# Mutating a nanobody against a *Nannocystis* carboxypeptidase-like regulatory domain-containing protein

The target was a carboxypeptidase-like regulatory domain-containing protein from *Nannocystis*.

Target sequence: MRRSLALQLAACTPYVALADGVADEHAQRPVALRGHVRRSDTGEPITGALVFIECDCLERPREVITTGGPYEFTDLPPGSYDVLMLHEFAVRRSFTAAPGERWYIGFDVPPARSGR

Starting nanobody, numbered sequentially along the chain: EVQLQASGGGLVQAGGSLRLSCAASGRTFSIYAMAWFRQAPGKEREFVTAIILRSGYTSYTDSVKGRFTISRDNAKNTVYLEMNSLKPEDTAVYYCATASRISSGSISSPGLYDYWGQGTQVTVSS

Backbone model:
Amino acid sequence: MRRSLALQLAACTPYVALADGVADEHAQRPVALRGHVRRSDTGEPITGALVFIECDCLERPREVITTGGPYEFTDLPPGSYDVLMLHEFAVRRSFTAAPGERWYIGFDVPPARSGR
Amino acid sequence: EVQLQASGGGLVQAGGSLRLSCAASGRTFSIYAMAWFRQAPGKEREFVTAIILRSGYTSYTDSVKGRFTISRDNAKNTVYLEMNSLKPEDTAVYYCATASRISSGSISSPGLYDYWGQGTQVTVSS
């Protein structure tokens, strides 16, 4: 009965499963997405990475540039999202959100060129 | 849907400088990255530099670090490559490229880029 957030990509941290929003208010409850962008070897946050989201549910793509803390998008409609992180690597993840869900998608970026 | 016009190439003495430009036109609203690649006669095309247009993040191949600088003018959908301290081994056709639909991968990979210019010749004489 409860919608699972277990569809998170392999590099993910555990979710907080959202309490019931399934049968409420015409799918109008906003969705949120948070996450990190950090070096996989040191755990240091990456500043200046572009995190970009697309969905047919959005009038236009939305974006943030990381500043050392978690990135965040709020007031999202429910839908199926592509999330793109752009830095030295371009990484894509996808998720599908029901009304009221809060998602966490982390990007752990490997060192650029080894030995560089 | 995207057309790229590269210019600024030419013949220059070793130690000299050149400035390349690459202007994008057409459906440019979705372009997120632009890059320069180069190909010398008889060699594979190689990555030179790239910029993520919205963030300003830049990457350079090692052989050009400190000598080449990529910059952007987002209002004109144009990137520039300032090339200083040129060496004969920099002789190549320089291609600009854009990524407007991004697959996962390194920004130094040519496969990330979906539109390519015709190229501009840079020749560095000894």
């Amino acid at each position: 009965m409860r919608r699972s957030l277990a569809l998170q990509l392999a590099a993910c941290t555990p979710y907080v499963a959202l309490a019931d929003g399934v049968a409420d208010e015409h799918a109008q409850r906003p969705v949120a997405l948070r996450g990190h962008v950090r070096r996989s070897d040191t755990g240091e946050p990456i500043t200046g990475a572009l995190v970009f989201i697309e969905c047919d549910c959005l009038e236009r793509p939305r974006e943030v540039i990381t500043t050392g803390g978690p990135y965040e998008f709020t007031d999202l409609p429910p839908g199926s999202y592509d999330v793109l992180m752009l830095h030295e690597f371009a990484v894509r993840r996808s998720f599908t959100a029901a009304p009221g869900e809060r998602w966490y998608i982390g990007f752990d970026v490997p060192p650029a060129r080894s030995g560089r | 849907e995207v057309q790229l016009q590269a210019s600024g190439g030419g013949l220059v003495q070793a130690g000299g400088s050149l400035r390349l430009s690459c202007a994008a036109s057409g459906r440019t609203f979705s372009i997120y990255a632009m890059a320069w690649f180069r190909q010398a006669p008889g060699k594979e095309r190689e990555f030179v530099t790239a910029i993520i247009l919205r963030s300003g993040y830049t990457s350079y191949t090692d052989s050009v670090k400190g000598r080449f600088t990529i910059s952007r003018d987002n209002a004109k959908n144009t990137v520039y490559l300032e090339m200083n301290s040129l060496k004969p081994e920099d002789t190549a056709v320089y291609y600009c490229a854009t990524a407007s639909r991004i697959s996962s991968g390194s920004i130094s990979s040519p496969g990330l880029y979906d539109y390519w210019g015709q190229g501009t010749q840079v020749t560095v004489s000894s």

All structures and effects on binding described here were computed by a predictive model, and none was measured in the laboratory.

## Trial 1: Ile107→Lys

Ile107, in the nanobody's CDR3 loop, lay against target Glu88, and their backbones shared a hydrogen bond. Lysine was predicted to diminish binding greatly relative to the parent, here the starting design. The variant could not be placed reliably on the target. A positive charge near glutamate apparently could not replace isoleucine's nonpolar packing.

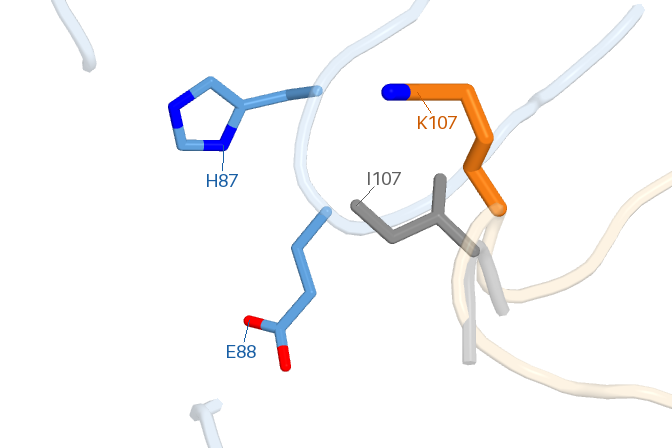
Ile107→Lys, with the old side chain in gray, the new one in orange, and target His87 and Glu88 in blue. These views use one predicted model apiece and draw its polar contacts as dashes; the text goes by what most predictions agree on, which may be fewer bonds.

## Trial 2: Ser55→Gln

Ser55 in CDR2 rested on target Ile65. Glutamine brought a large predicted loss, and the parent was kept. No dependable binding geometry emerged, perhaps because the longer side chain did not fit the space available.

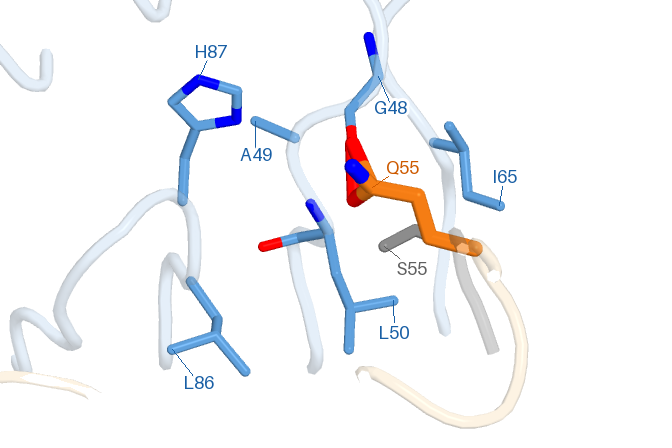
Ser55→Gln near target Leu50, Ile65, Leu86 and His87.

## Trial 3: Ser104→Gly

Ser104 in CDR3 formed a hydrogen bond to the backbone of target Arg92. Glycine left predicted binding essentially unchanged and was not adopted. It only grazed target Ala90, which suggests that the serine's hydrogen bond was dispensable.

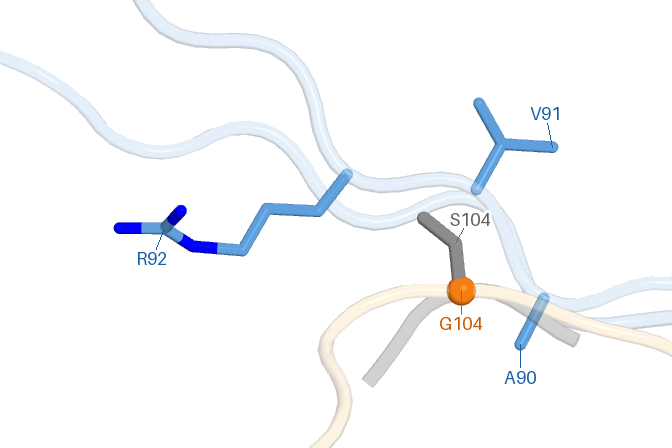
Ser104→Gly beside target Ala90, Val91 and Arg92.

## Trial 4: Phe29→Asp

Phe29 in CDR1 had no consistent contact with the target. The predicted effect of aspartate was neutral, so the parent stood. Asp29 likewise made no lasting contact, which probably explains why so drastic a chemical change was tolerated. Elsewhere, nanobody Ile52 picked up a contact with target Leu50.

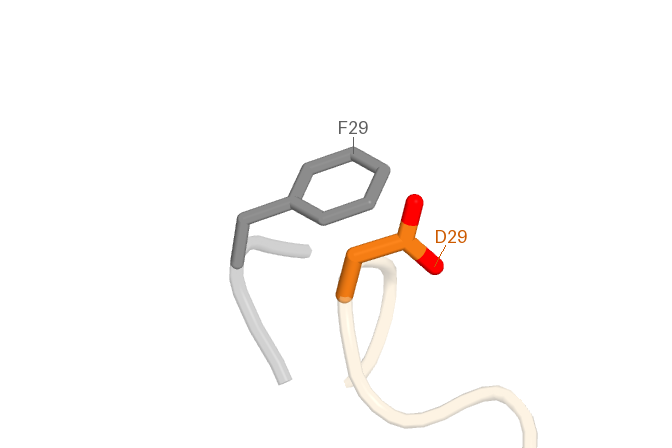
Phe29→Asp, with no target residue near enough to be drawn.

## Trial 5: Ser106→Val

Ser106 in CDR3 sat against target Phe89. The valine variant was far inferior by the score and was discarded. Its position on the target was uncertain. Although a nonpolar group suits an aromatic neighbor in principle, valine branches right beside the backbone and may have crowded the loop.

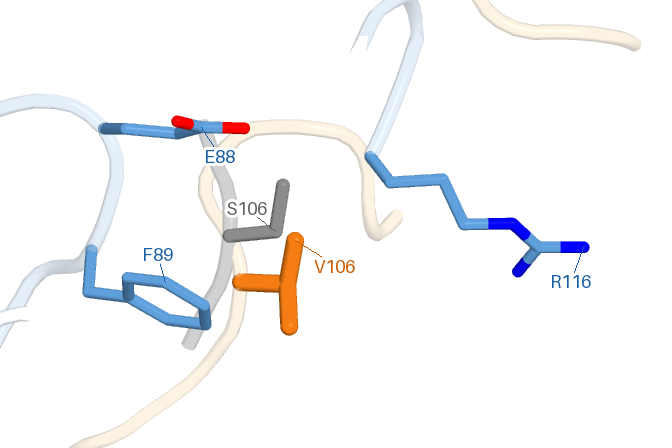
Ser106→Val with target Glu88, Phe89 and Arg116.

## Trial 6: Gly105→Trp

Gly105 in CDR3 made a main-chain hydrogen bond with Ala90, in a strand of the target. Tryptophan had a strongly negative predicted effect and was rejected. The model found no convincing complex, plausibly because the bulky indole kept the two backbones apart.

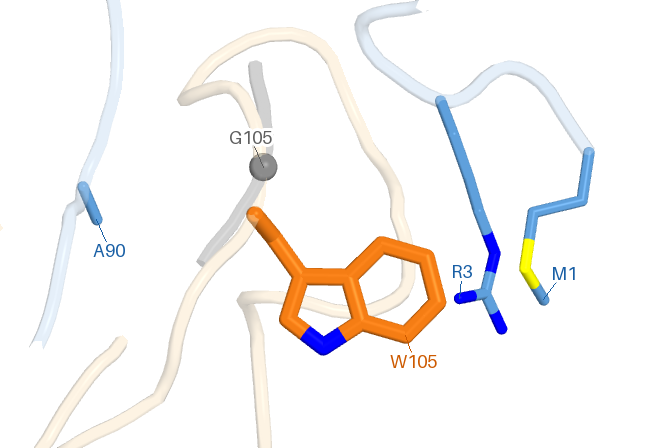
Gly105→Trp with target Met1, Arg3 and Ala90.

## Trial 7: Gly105→Glu

The same glycine, the backbone partner of target Ala90, was next changed to glutamate. A large predicted loss followed, leaving the parent in place. Again there was no reliable docking arrangement. Similar results from such different side chains suggest a need for glycine's small size or conformational freedom.

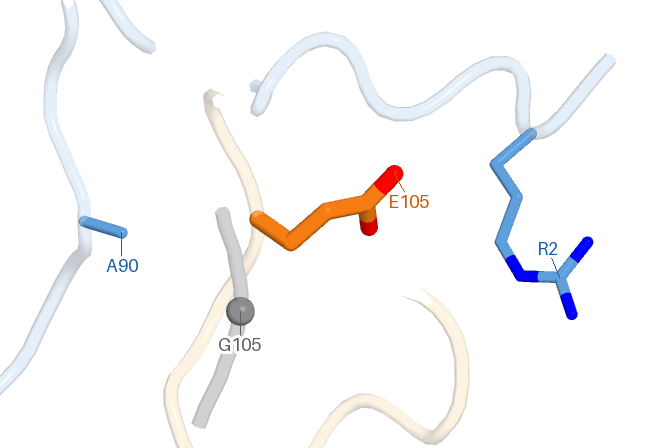
Gly105→Glu with target Arg2 and Ala90.

## Trial 8: Ser104→Met

Methionine replaced nanobody Ser104, which had bonded to the main chain of target Arg92. The mutation was predicted to diminish binding and was dropped. Met104 lay against target Val91 and Arg92 without the hydrogen bond. Since glycine had lost that bond harmlessly, methionine's bulk was the likelier cause.

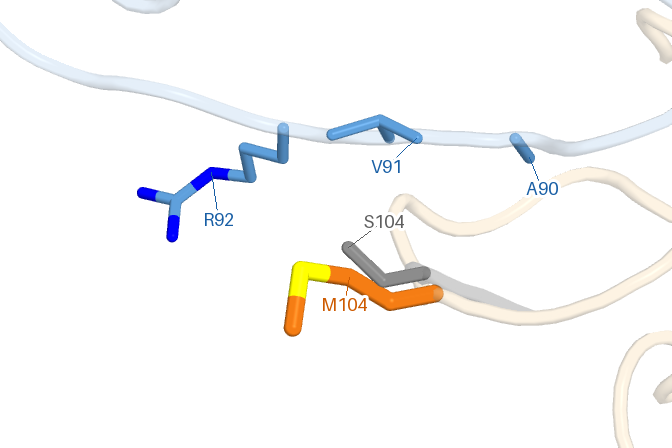
Ser104→Met alongside target Ala90, Val91 and Arg92.

## Trial 9: Ser55→Asp

Nanobody Ser55, in contact with target Ile65, became aspartate. By the score, this variant was much inferior to the parent, which was retained. Its binding mode was unresolved. A charge is costly beside a nonpolar residue, but neutral glutamine had also fared badly, so size may have been the shared problem.

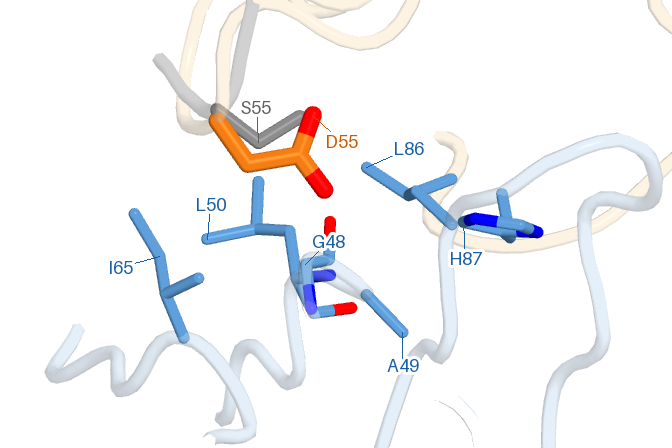
Ser55→Asp, superimposed on the parent's pose, with target Leu50, Ile65, Leu86 and His87.

## Trial 10: Ile107→Ser

Nanobody Ile107, which met target Glu88 through both packing and a backbone hydrogen bond, was shortened to serine. The predicted loss was severe, and isoleucine stayed. No trustworthy complex was obtained. Serine and lysine offer the same backbone groups as isoleucine, so its side chain probably helped hold this segment in position.

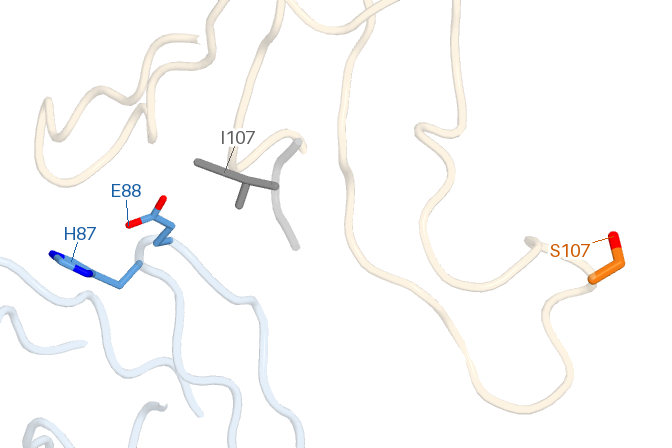
Ile107→Ser, overlaid on the parent's pose, with target His87 and Glu88.

## Trial 11: Tyr57→Trp

Tyr57 in CDR2 pressed against target His87 and Glu88 and hydrogen-bonded to the latter. Tryptophan was predicted to diminish binding sharply and was not kept. The model could not orient the variant with confidence. The fused rings may have been too wide, or may have misplaced the hydrogen-bond donor.

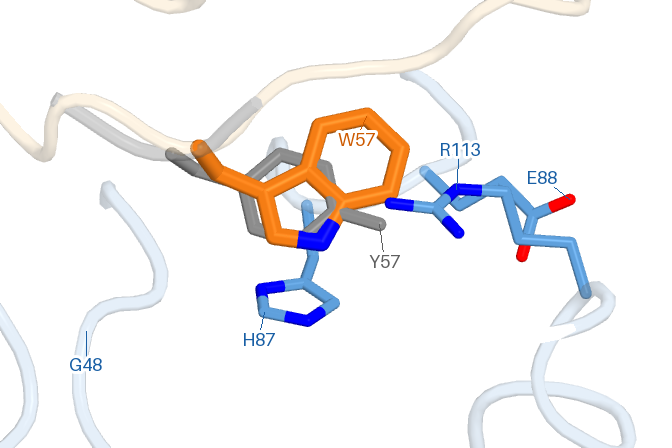
Tyr57→Trp near target Gly48, His87, Glu88 and Arg113.

## Trial 12: Gly105→Ala

Alanine added a single methyl group at nanobody Gly105, whose backbone paired with target Ala90. The predicted effect was negative, though less so than for tryptophan or glutamate, and glycine remained.

The bond to Ala90 survived. Nanobody Arg54 gained packing with target Glu63, as did nanobody Ile102 with target Phe52 and Glu54, but nanobody Tyr57 lost its hydrogen bond to target Glu88. Even a methyl group seems to have shifted how the nanobody sat, at a cost the new contacts did not repay.

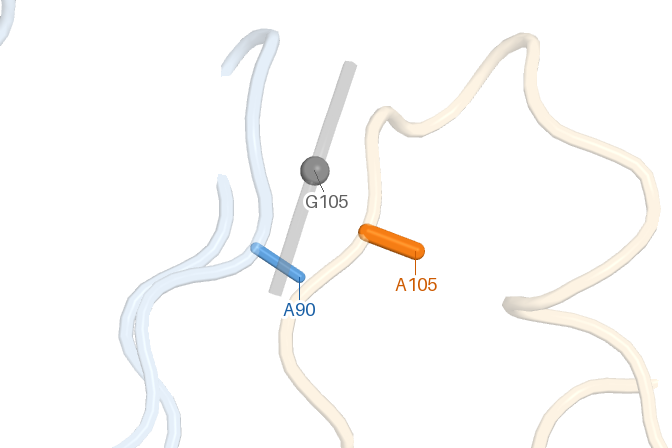
Gly105→Ala beside target Ala90.

## Trial 13: Tyr57→His

Histidine replaced nanobody Tyr57, which had touched target His87 and bonded to Glu88. This mutation was predicted to boost binding, and the variant became the parent. His57 hydrogen-bonded to both target residues while still resting on His87. Taken with the tryptophan result, this suggests that a compact polar ring suited the target's polar loop better than a larger aromatic group.

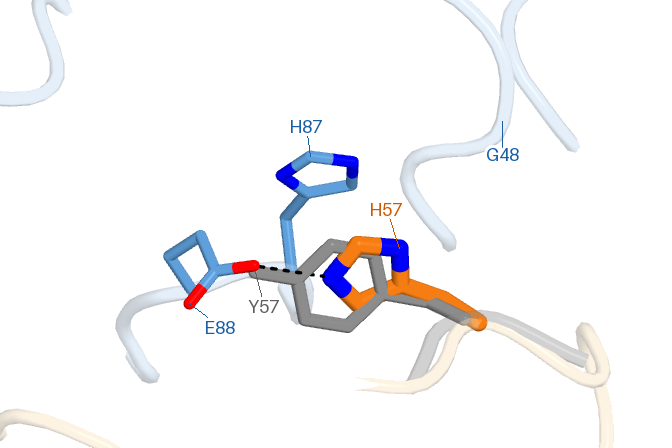
Tyr57→His with target Gly48, His87 and Glu88.

## Trial 14: Ser106→Phe

In the His57 parent, Ser106, which leaned on target Phe89, was changed to phenylalanine. The result was a predicted gain, and the mutation was carried forward.

Phe106 kept the Phe89 contact and reached target Pro110, Pro111 and Ala112. Nanobody Arg54, Ile102 and Ser104 gained contacts with target Phe52, Val91 and Phe89, respectively, while Ser104 lost its bond to target Arg92. Aromatic rings pack well against prolines, and covering this nonpolar patch probably supplied the benefit. Unlike valine, phenylalanine holds its bulk away from the backbone on a methylene spacer.

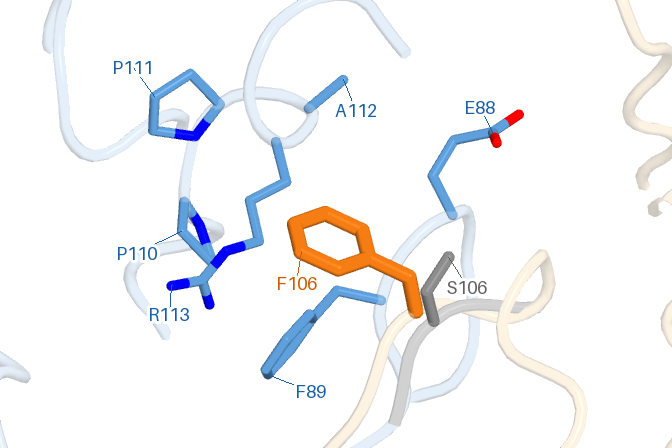
Ser106→Phe with target Phe89, Pro110, Pro111 and Ala112.

## Trial 15: Ser103→Asp

Ser103 in CDR3 made only glancing contact with target Ala90. The aspartate variant was superior by the score and became the parent, retaining His57 and Phe106.

Asp103 formed a backbone-to-backbone hydrogen bond with target Arg92. Nanobody Ile52 gained contact with target His87, whereas nanobody Ile102 and Ser104 gave up their contacts with target Val91 and Phe89. Longer backbone pairing along the target strand may explain the result. Attraction between aspartate and arginine could have contributed, but no salt bridge was seen between them.

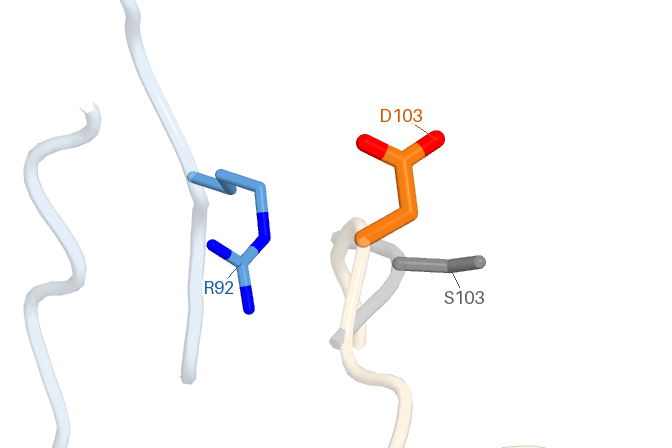
Ser103→Asp beside target Arg92.

## Trial 16: Tyr32→Leu

Tyr32 in CDR1 covered target Phe52, Leu84 and Leu86. Leucine made no appreciable difference to predicted binding, and the parent was retained.

Of those residues, Leu32 reached only Phe52, but nanobody Ile102 gained contact with target Leu86, possibly compensating. Nanobody Asp103 lost its bond to target Arg92, while nanobody Ser104 bonded to that residue's backbone and left target Val91. The interface apparently had alternative ways to engage both surfaces.

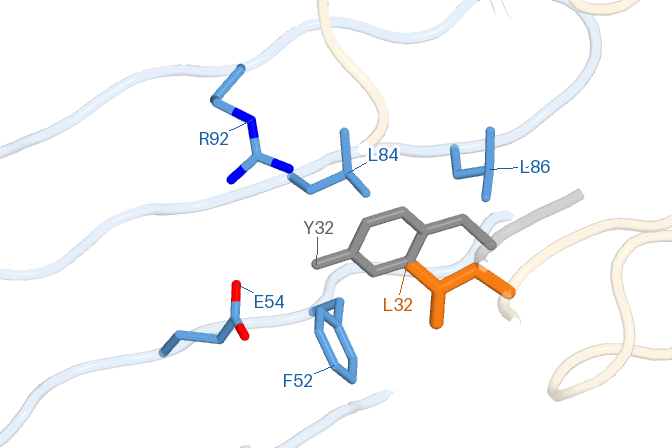
Tyr32→Leu with target Phe52, Glu54, Leu84, Leu86 and Arg92.

## The Tyr57→His/Ser103→Asp/Ser106→Phe design

The best design overall carried Tyr57→His/Ser103→Asp/Ser106→Phe. It was far superior to the starting nanobody by the score, and its interface was predicted with confidence.

Final sequence: EVQLQASGGGLVQAGGSLRLSCAASGRTFSIYAMAWFRQAPGKEREFVTAIILRSGHTSYTDSVKGRFTISRDNAKNTVYLEMNSLKPEDTAVYYCATASRIDSGFISSPGLYDYWGQGTQVTVSS

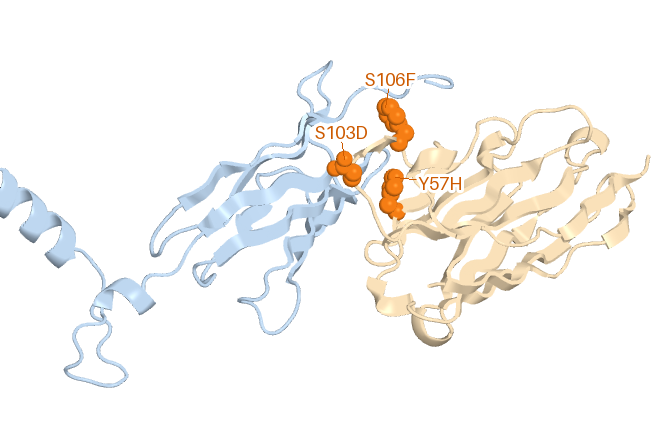
The whole final complex, with the target in pale blue, the nanobody in pale orange, and the side chains of His57, Asp103 and Phe106 as orange spheres.

## What the predictions favored for this target

The predictions favored a CDR3 running closely along target residues 88 to 92, with nanobody Asp103, Gly105 and Ile107 making backbone hydrogen bonds to target Arg92, Ala90 and Glu88, respectively. Glycine was preferred at position 105, nonpolar isoleucine at 107, aspartate over serine at 103, and a small residue at 104. At 106, the favored side chain was an aromatic ring able to span target Phe89 and the Pro110–Ala112 loop.

In CDR2, the preferences were for a small serine at 55, against target Ile65, and a compact, hydrogen-bonding histidine at 57, against target His87 and Glu88. Nanobody Tyr32, Ile52, Arg54 and Ile102 together covered the target's nonpolar Leu50, Phe52, Leu84 and Leu86, with leucine serving about as well at 32. Arg54 also formed a salt bridge with target Glu63, and nanobody Ser59 bonded to target Glu88, although positions 52, 54, 59 and 102 were never varied.

The substitutions to avoid, by these predictions, were any side chain at nanobody position 105, glutamine or aspartate at 55, tryptophan at 57, methionine at 104, valine at 106, and lysine or serine at 107.